The starting design was an antibody Fv modelled against a peptidase S9 prolyl oligopeptidase catalytic domain-containing protein from Ktedonobacter sp.

Target: MVTSNGGYLTAWAVTQTTRFKAAVMGAGISDWHNMHAQTNIANADILLLNADPLENPEVYHEHSPITYARRVTTPTLILHGENDPAVPVAQAYAFYRALRERNVPVELVVYPREGHGLSEQAHVLDCDERLMRWLERYL

Starting design: VH: EVQLVESGGGLVQPGGSLRLSCAASGFTVRYGAMSWVRQAPGKGLEWVASILPLFGKTDYADSVKGRFTISADTSKNTAYLQMNSLRAEDTAVYYCARIRLLLGDFLLWGQGTLVTVSS VL: DIQMTQSPSSLSASVGDRVTITCRASQDIYSWLAWYQQKPGKAPKLLIYSASSLQSGVPSRFSGSGSGTDFTLTISSLQPEDFATYYCQQSYSLPLTFGQGTKVEIK

The two are predicted to dock like this:
């Protein structure tokens, strides 16, 4: 878990296998259609997916981790800034709800006033502690 | 209030030993990453060692490997640096620091403690 | 090991000047770079993390840019409290390494 793409890879990994005992998703993309509609960097999804959502909706659907939420069994911690303009917080809410509806152990933490990444000292310390407690619990 | 307070610095002869302490308040050392960074007089910053107390993972700069040991006592919320076989080039202000786990920047710093290695 | 080279080593500037400090990594570190300010007798203070993100409580006249190997710290209008030494630091790989520092002095 590090950047929006790092968060996407974590979300993708937990939907594709049950080998991982714990997962942490930070500022992650779960739904490429929603991402494209709301991000201030919409050209990034066109470059990464080599597709436009209006011309190739099935590519966006097939590569969105939320599409495969019913496969997830891995306990997942989701961390996100409330005001993230690059990866909108709706990405985190959507994935949290999908996992909770499947009774996957999941926790969502949304940090107020934060964008793409955490700058407030208290938020950074809380995030680190939650990450480590999650790993201690499930690894 | 969040703070790091170093202690244990002083004057020591070459070949000698010192143990530095870093008392943390306002966050839990067990669930963090602690580091020592030193600065020789008039010089820049040099990372020395880091510890992830929860997993017991330690990492050292090559210049101190085998001579220095970083540790933590989570019941005291304190990190330590045991410095053995000290050399003149170990003379520096030693800062205790808290690393942001996934990004590796030094988020918090103590005030520093001076270690002087001289005959 | 990743060497971090700052330039200039020192500079003189007046209050209100735009100041630019550069940092070059010996290999691609993507955006794994931080900037610190250190005043004499004090510990360093984090200014910028992830190359361009402003730490909370740091004045907006500070900004960071760059990725890969070339990074820049900019002070848009130098203030009296900005006379200090500035360091870059990479966190891409161990050992964590710092630039040699850039001293900003009053002209």
């Amino acid at each position: 878990m590090v950047t929006s793409n790092g968060g996407y890879l974590t979300a993708w990994a937990v939907t594709q296998t049950t080998r991982f005992k714990a997962a942490v998703m930070g500022a992650g993309i779960s739904d490429w259609h929603n991402m494209h509609a709301q991000t201030n960097i919409a050209n990034a999804d066109i470059l990464l997916l080599n597709a436009d959502p209006l011309e190739n909706p099935e590519v966006y659907h097939e590569h969105s981790p939320i599409t495969y939420a019913r496969r997830v069994t891995t306990p997942t911690l989701i961390l996100h800034g409330e005001n993230d303009p690059a990866v909108p917080v709706a990405q985190a809410y959507a994935f949290y709800r999908a996992l909770r509806e499947r009774n996957v152990p999941v926790e969502l933490v949304v940090y107020p006033r934060e964008g793409h990444g955490l700058s407030e000292q208290a938020h950074v310390l809380d995030c680190d502690e939650r990450l480590m407690r999650w790993l201690e619990r499930y690894l | 209030e969040v703070q790091l307070v170093e202690s244990g610095g002083g004057l020591v002869q070459p070949g000698g030993s010192l143990r530095l302490s870093c008392a943390a308040s306002g966050f839990t050392v067990r669930y963090g990453a602690m580091s020592w960074v030193r600065q020789a007089p008039g010089k820049g910053l040099e990372w020395v060692a880091s510890i992830l107390p929860l997993f017991g993972k330690t990492d050292y700069a090559d210049s101190v490997k085998g001579r220095f040991t970083i540790s933590a006592d989570t019941s005291k919320n304190t990190a330590y640096l045991q410095m053995n076989s000290l050399r003149a080039e170990d003379t520096a202000v030693y800062y205790c620091a808290r690393i942001r786990l996934l990004l590796g920047d030094f988020l918090l710093w103590g005030q520093g403690t001076l270690v002087t290695v001289s005959s | 090991d990743i060497q971090m080279t700052q330039s200039p080593s020192s500079l003189s500037a007046s209050v209100g000047d735009r100041v630019t400090i550069t940092c070059r990594a010996s290999q691609d570190i993507y955006s794994w770079l931080a900037w610190y300010q250190q005043k004499p007798g004090k510990a360093p203070k984090l200014l910028i993390y992830s190359a361009s993100s402003l730490q909370s409580g740091v004045p907006s006249r500070f900004s960071g840019s760059g990725s890969g190997t070339d990074f820049t710290l900019t002070i848009s209008s130098l203030q009296p409290e900005d006379f200090a030494t500035y360091y870059c630091q990479q966190s891409y790989s161990l050992p964590l390494t710092f630039g040699q520092g850039t001293k900003v002095e009053i002209k």

Every structure and outcome here was computed, and none was confirmed by experiment. Binder residues are marked HC (heavy chain) or LC (light chain) and numbered sequentially along each chain; unmarked residues belong to the target.

The heavy chain lay along a target helix. HC L107 and HC L108 covered the area around L125, while HC Y31, HC L52, HC L54, HC F55 and HC L101 gathered around M132. Salt bridges joined HC R98 to D128 and HC R30 to E136. The light chain hydrogen-bonded to the neighbouring loop's backbone at L118 and S119. This design was the first lead.

## Step 1: HC 107 and 108

HC L107Q + HC L108Y reduced predicted binding. The glutamine still touched V124 and the tyrosine Q121, but both lost the contact the leucines had made with L125, probably leaving this hydrophobic side chain less well covered. LC Q55 also lost its hydrogen bond to S119.

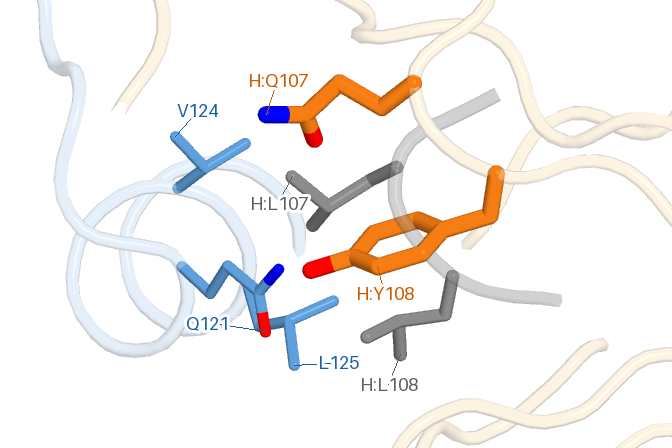
HC L107Q + HC L108Y beside Q121, V124 and L125, with old side chains gray, new ones orange and target residues blue. These views use one predicted model apiece and draw its polar contacts as dashes; the text counts only contacts that most of the models share.

## Step 2: HC 100 and LC 32

HC R100N + LC W32Y left predicted binding essentially unchanged, and the pair was not kept. Asparagine preserved the packing against V124 but not arginine's hydrogen bond to the L118 backbone, suggesting that this bond was dispensable here. Neither aromatic residue at LC 32 engaged the target consistently.

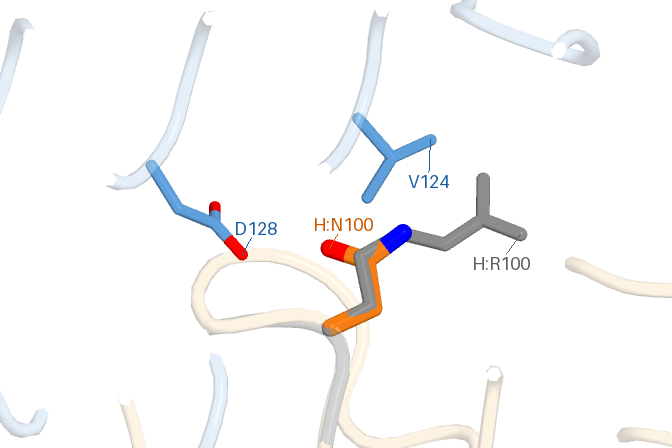
HC R100N near V124 and D128, with the old binder superimposed on the new pose.

## Step 3: HC 98 and 101

The calculation disfavored HC R98S + HC L101P. Serine gave up the salt bridge to D128. Proline, which has no backbone NH to donate, lost the hydrogen bond to that aspartate, along with packing against L131. HC R100 formed its own salt bridge to D128, apparently without making up the difference.

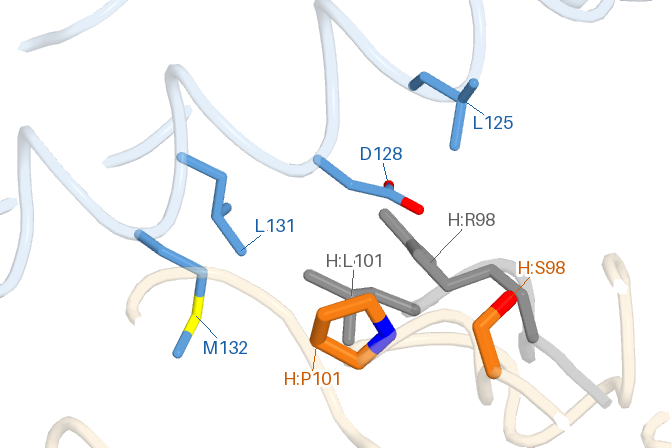
HC R98S + HC L101P with L125, D128, L131 and M132.

## Step 4: HC 55 and 100

With HC F55I + HC R100E, predicted binding fell. The phenylalanine had rested on M132 and L135, whereas isoleucine met W12 in a shifted pose. Glutamate retained V124 but lost the bond to L118, and its negative charge may have been unwelcome near D128.

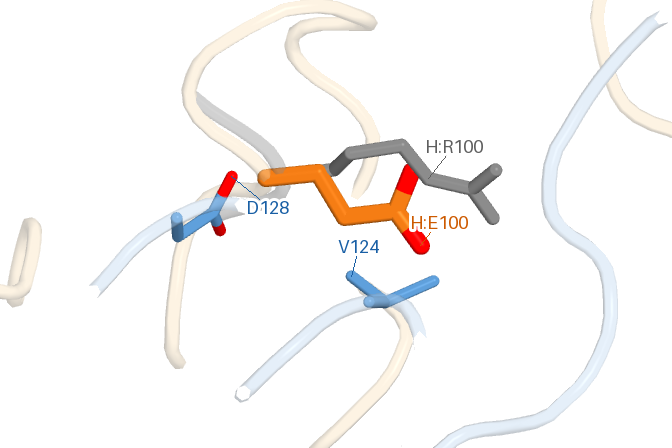
HC R100E near V124 and D128, with the old binder overlaid on the new pose.

## Step 5: HC 31 and 108

HC Y31F + HC L108E was strongly disfavored by the calculation. The complex could not be modelled reliably, so any explanation rests on the old contacts. Phenylalanine lacks the hydroxyl with which tyrosine could bond to E136, and glutamate put a charge where leucine had covered L125.

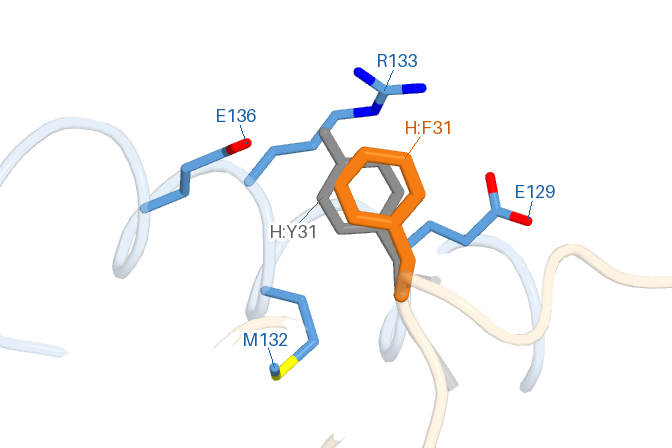
HC Y31F with E129, M132, R133 and E136.

## Step 6: HC 31 and 107

Predicted binding was reduced by HC Y31E + HC L107I. Glutamate gained a salt bridge to R133 but surrendered tyrosine's hydrogen bond and packing with E136. Isoleucine, which branches closer to the backbone than leucine, reached V124 but not L125. The new charge pair apparently could not offset these losses.

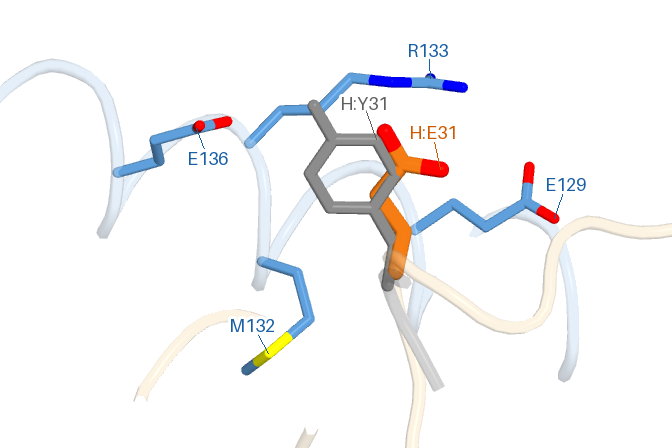
HC Y31E beside E129, M132, R133 and E136.

## Step 7: HC 54 and LC 56

HC L54H + LC S56T greatly reduced predicted binding, and no dependable placement emerged. The leucine had lain against M132 and E136, while the serine's backbone had bonded to that of S119. A polar histidine might suit the methionine poorly, or threonine's extra methyl group might crowd the loop.

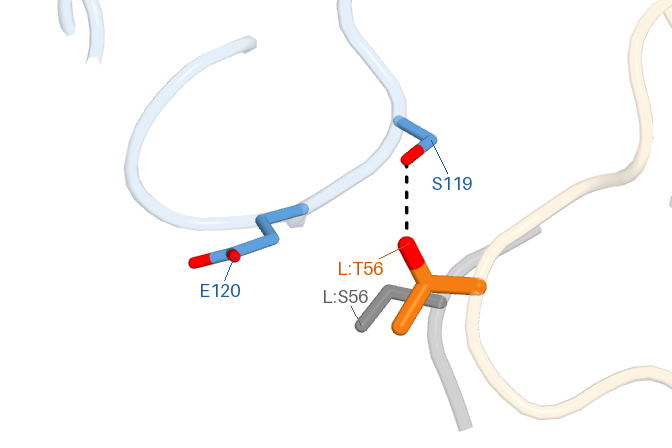
LC S56T with S119 and E120.

## Step 8: HC 107 and LC 53

The calculation favored HC L107F + LC S53K, and this design became the current lead. The broader phenylalanine ring added Q121 to the V124 and L125 contacts. Lysine reached H116, packing against it and bonding to its backbone, where serine had made no lasting contact. LC Y49 and LC L54 also gained hydrogen bonds to S119. Greater reach plausibly helped, though the two substitutions' contributions cannot be separated.

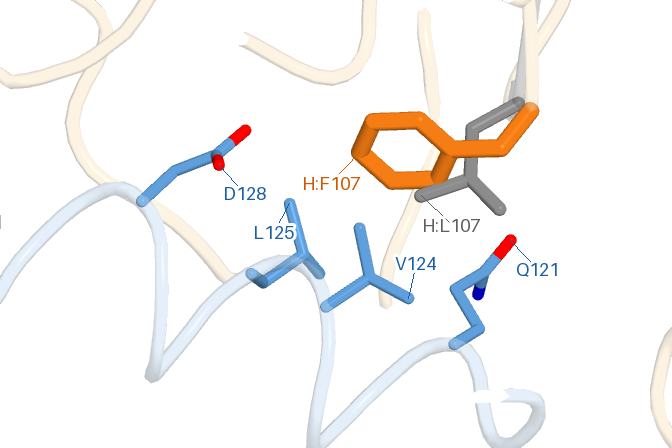
HC L107F with Q121, V124, L125 and D128.

## Step 9: HC 100 and 101

HC R100L + HC L101F sharply reduced predicted binding relative to the current lead. Leucine at HC 100 lost the bond to L118. Phenylalanine kept the backbone bond to D128 but exchanged L131 for L135. The binder moved and LC Y49 let go of L118, perhaps because the larger ring fitted poorly.

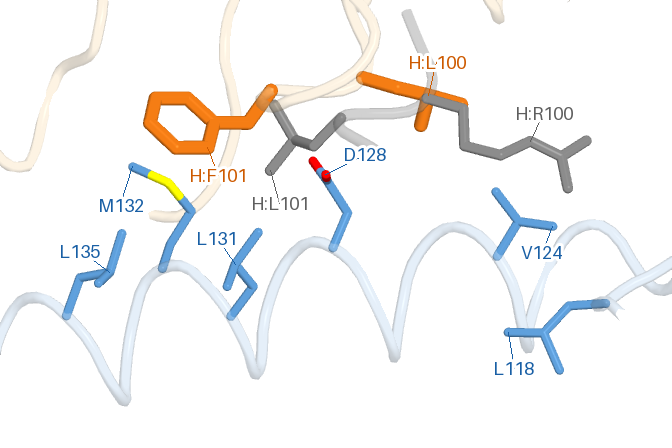
HC R100L + HC L101F among L118, V124, D128, L131, M132 and L135.

## Step 10: HC 28 and LC 55

With HC T28K + LC Q55L, predicted binding improved, and both substitutions joined the current lead. The pose shifted, and leucine stayed against S119 without glutamine's hydrogen bond. Lysine replaced a threonine that had no consistent contact and lay near R133, normally a repulsive arrangement. These contacts do not explain the gain.

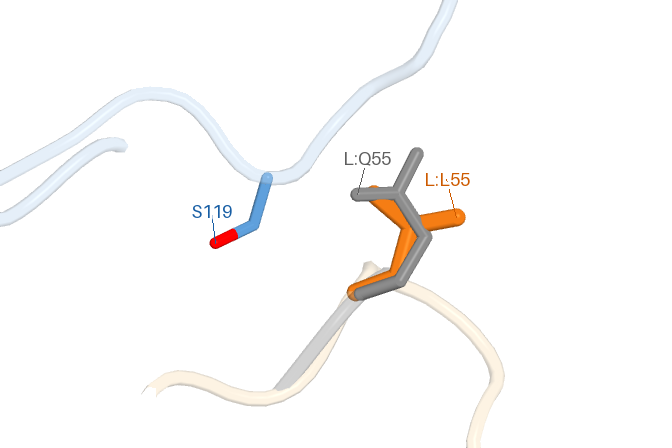
LC Q55L beside S119, with the old binder superimposed on the new pose.

## Step 11: LC 53 and 91

LC K53E + LC S91R was heavily disfavored by the calculation. Glutamate, unable to donate a hydrogen bond as lysine does, lost H116. Arginine found no stable partner where serine had grazed G7. The binder also moved, weakening the contact between LC Y49 and S119, so poorer engagement of the loop is a likely cause.

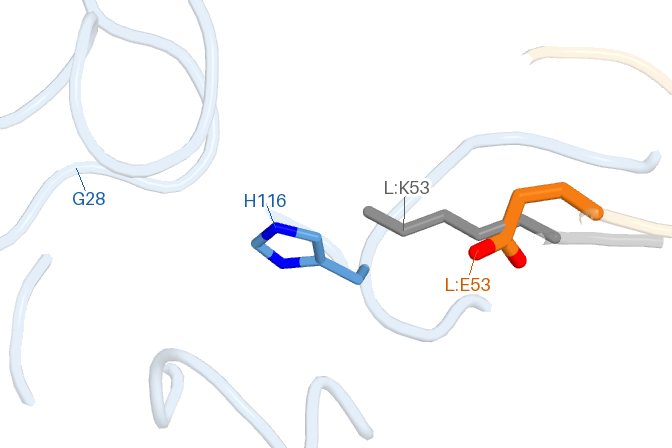
LC K53E with G28 and H116.

## Step 12: HC 107 and LC 55

HC F107L + LC L55Q restored two starting residues and greatly reduced predicted binding. In an altered pose, the smaller leucine missed L125. Glutamine regained its bond to the S119 backbone, but LC S56 lost its own. At least one of the replaced residues therefore seems important to the current lead.

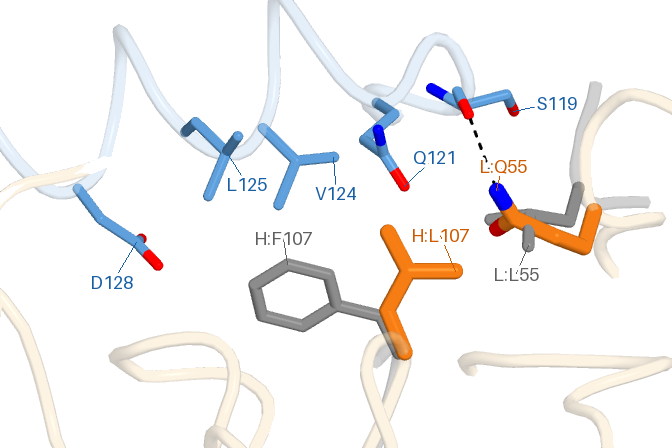
HC F107L + LC L55Q with S119, Q121, V124, L125 and D128.

## Step 13: HC 55 and LC 49

The calculation disfavored HC F55S + LC Y49K. In the current lead, the phenylalanine covered a hydrophobic patch of W12, M132, L135 and L139, all of which serine gave up. Lysine kept tyrosine's contacts with G117 and L118 but lost S119. The binder shifted, and the salt bridge from HC R98 to D128 broke too.

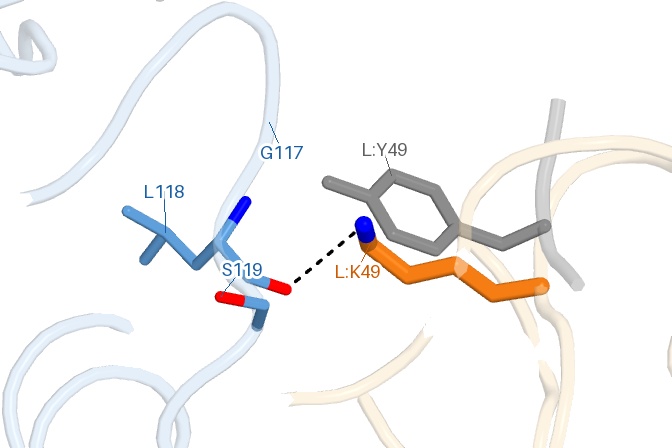
LC Y49K beside G117, L118 and S119.

## Step 14: HC 33 and 101

HC A33P + HC L101D caused a large drop in predicted binding. In the current lead, the leucine nestled among L9, L131 and M132, its backbone bonding to Y8, L9 and D128. Aspartate lost this network and brought a negative charge close to D128, probably repelling it. Proline lost alanine's contact with Y8, and the pose changed.

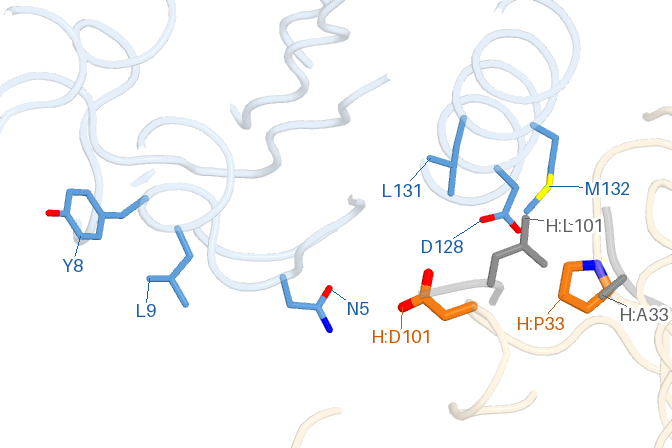
HC A33P + HC L101D with Y8, L9, D128, L131 and M132.

## Step 15: LC 53 and 55

With LC K53R + LC L55Q, predicted binding was reduced. Arginine reproduced lysine's contacts with H116, but glutamine only brushed S119. The bond from HC Y31 to E136 disappeared and, as in step 12, so did the one from LC S56 to S119. The repetition hints that leucine at LC 55 helps position its neighbour.

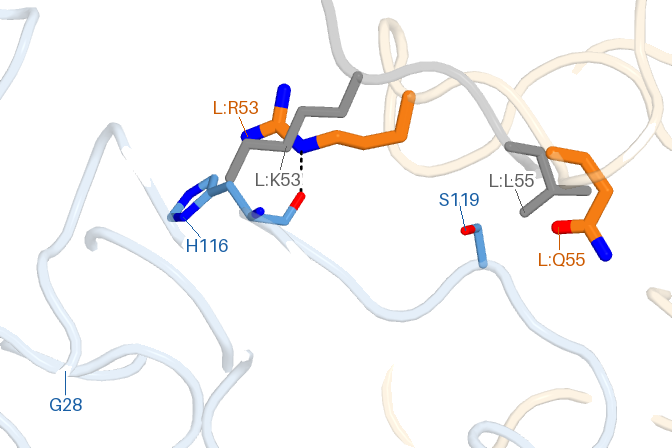
LC K53R + LC L55Q near G28, H116 and S119.

## Step 16: HC 100 and LC 49

The calculation strongly disfavored HC R100L + LC Y49I. Tyrosine had spanned G117 to S119, bonding to both L118 and S119. Isoleucine, shorter and without a hydroxyl, scarcely reached L118. Leucine kept V124 but lost arginine's bond to L118, so the displaced binder had much less contact with this loop.

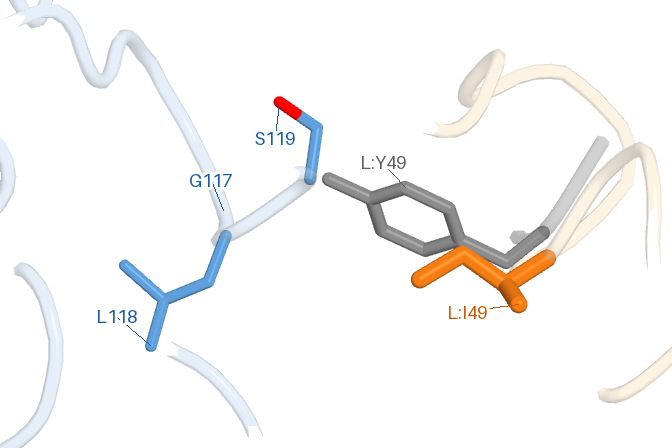
LC Y49I with G117, L118 and S119.

## Step 17: HC 100 and 102

HC R100S + HC L102I reduced predicted binding. Both new residues hydrogen-bonded to D128, the isoleucine through its backbone, but serine left L118 and V124, and isoleucine lay against C127 instead of L131. In the rearranged complex, HC R98 lost its salt bridge and LC Y49 lost S119, which probably outweighed the new bonds.

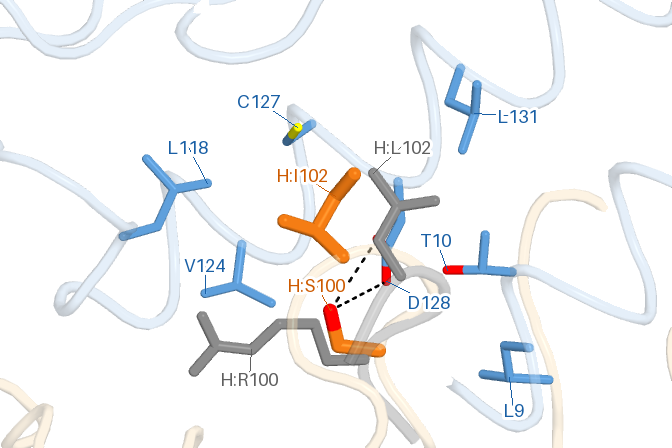
HC R100S + HC L102I with L118, V124, C127, D128 and L131.

## What this target wants from a binder

The best design overall came from step 10 and carried HC T28K + HC L107F + LC S53K + LC Q55L. Its predicted binding was much improved over the start, with moderate confidence in the modelled interface.

Final design: VH: EVQLVESGGGLVQPGGSLRLSCAASGFKVRYGAMSWVRQAPGKGLEWVASILPLFGKTDYADSVKGRFTISADTSKNTAYLQMNSLRAEDTAVYYCARIRLLLGDFFLWGQGTLVTVSS VL: DIQMTQSPSSLSASVGDRVTITCRASQDIYSWLAWYQQKPGKAPKLLIYSASKLLSGVPSRFSGSGSGTDFTLTISSLQPEDFATYYCQQSYSLPLTFGQGTKVEIK

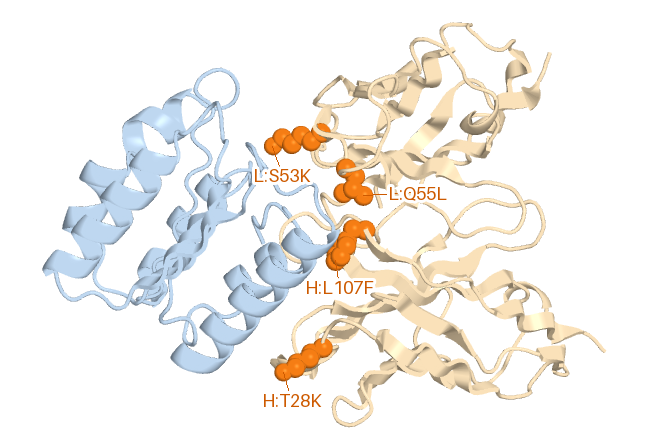
The whole final complex, with the target pale blue, the binder pale orange and the side chains that differ from the start as orange spheres.

Because substitutions came in pairs, preferences at single positions are inferences. Along the helix, the predictions favor hydrophobic side chains of suitable size: phenylalanine at HC 107 over V124 and L125, leucine at HC 101 against L131 and M132, and phenylalanine at HC 55 around M132 and L135. They also favor partners for the helix's acidic residues, with HC R98 and the HC 101 backbone serving D128, and HC Y31 serving E136.

At the loop from H116 to S119, the predictions favor tyrosine at LC 49, a long hydrogen-bond donor such as lysine at LC 53, and leucine at LC 55 beside an intact backbone bond from LC S56.

Pairs that put acidic residues at these interface positions, proline at HC 101, or polar residues over the hydrophobic patches were disfavored. HC 100 tolerated asparagine, although every pair with another replacement there fared worse. A new salt bridge or hydrogen bond was no guarantee of better predicted binding when established contacts were lost along the way.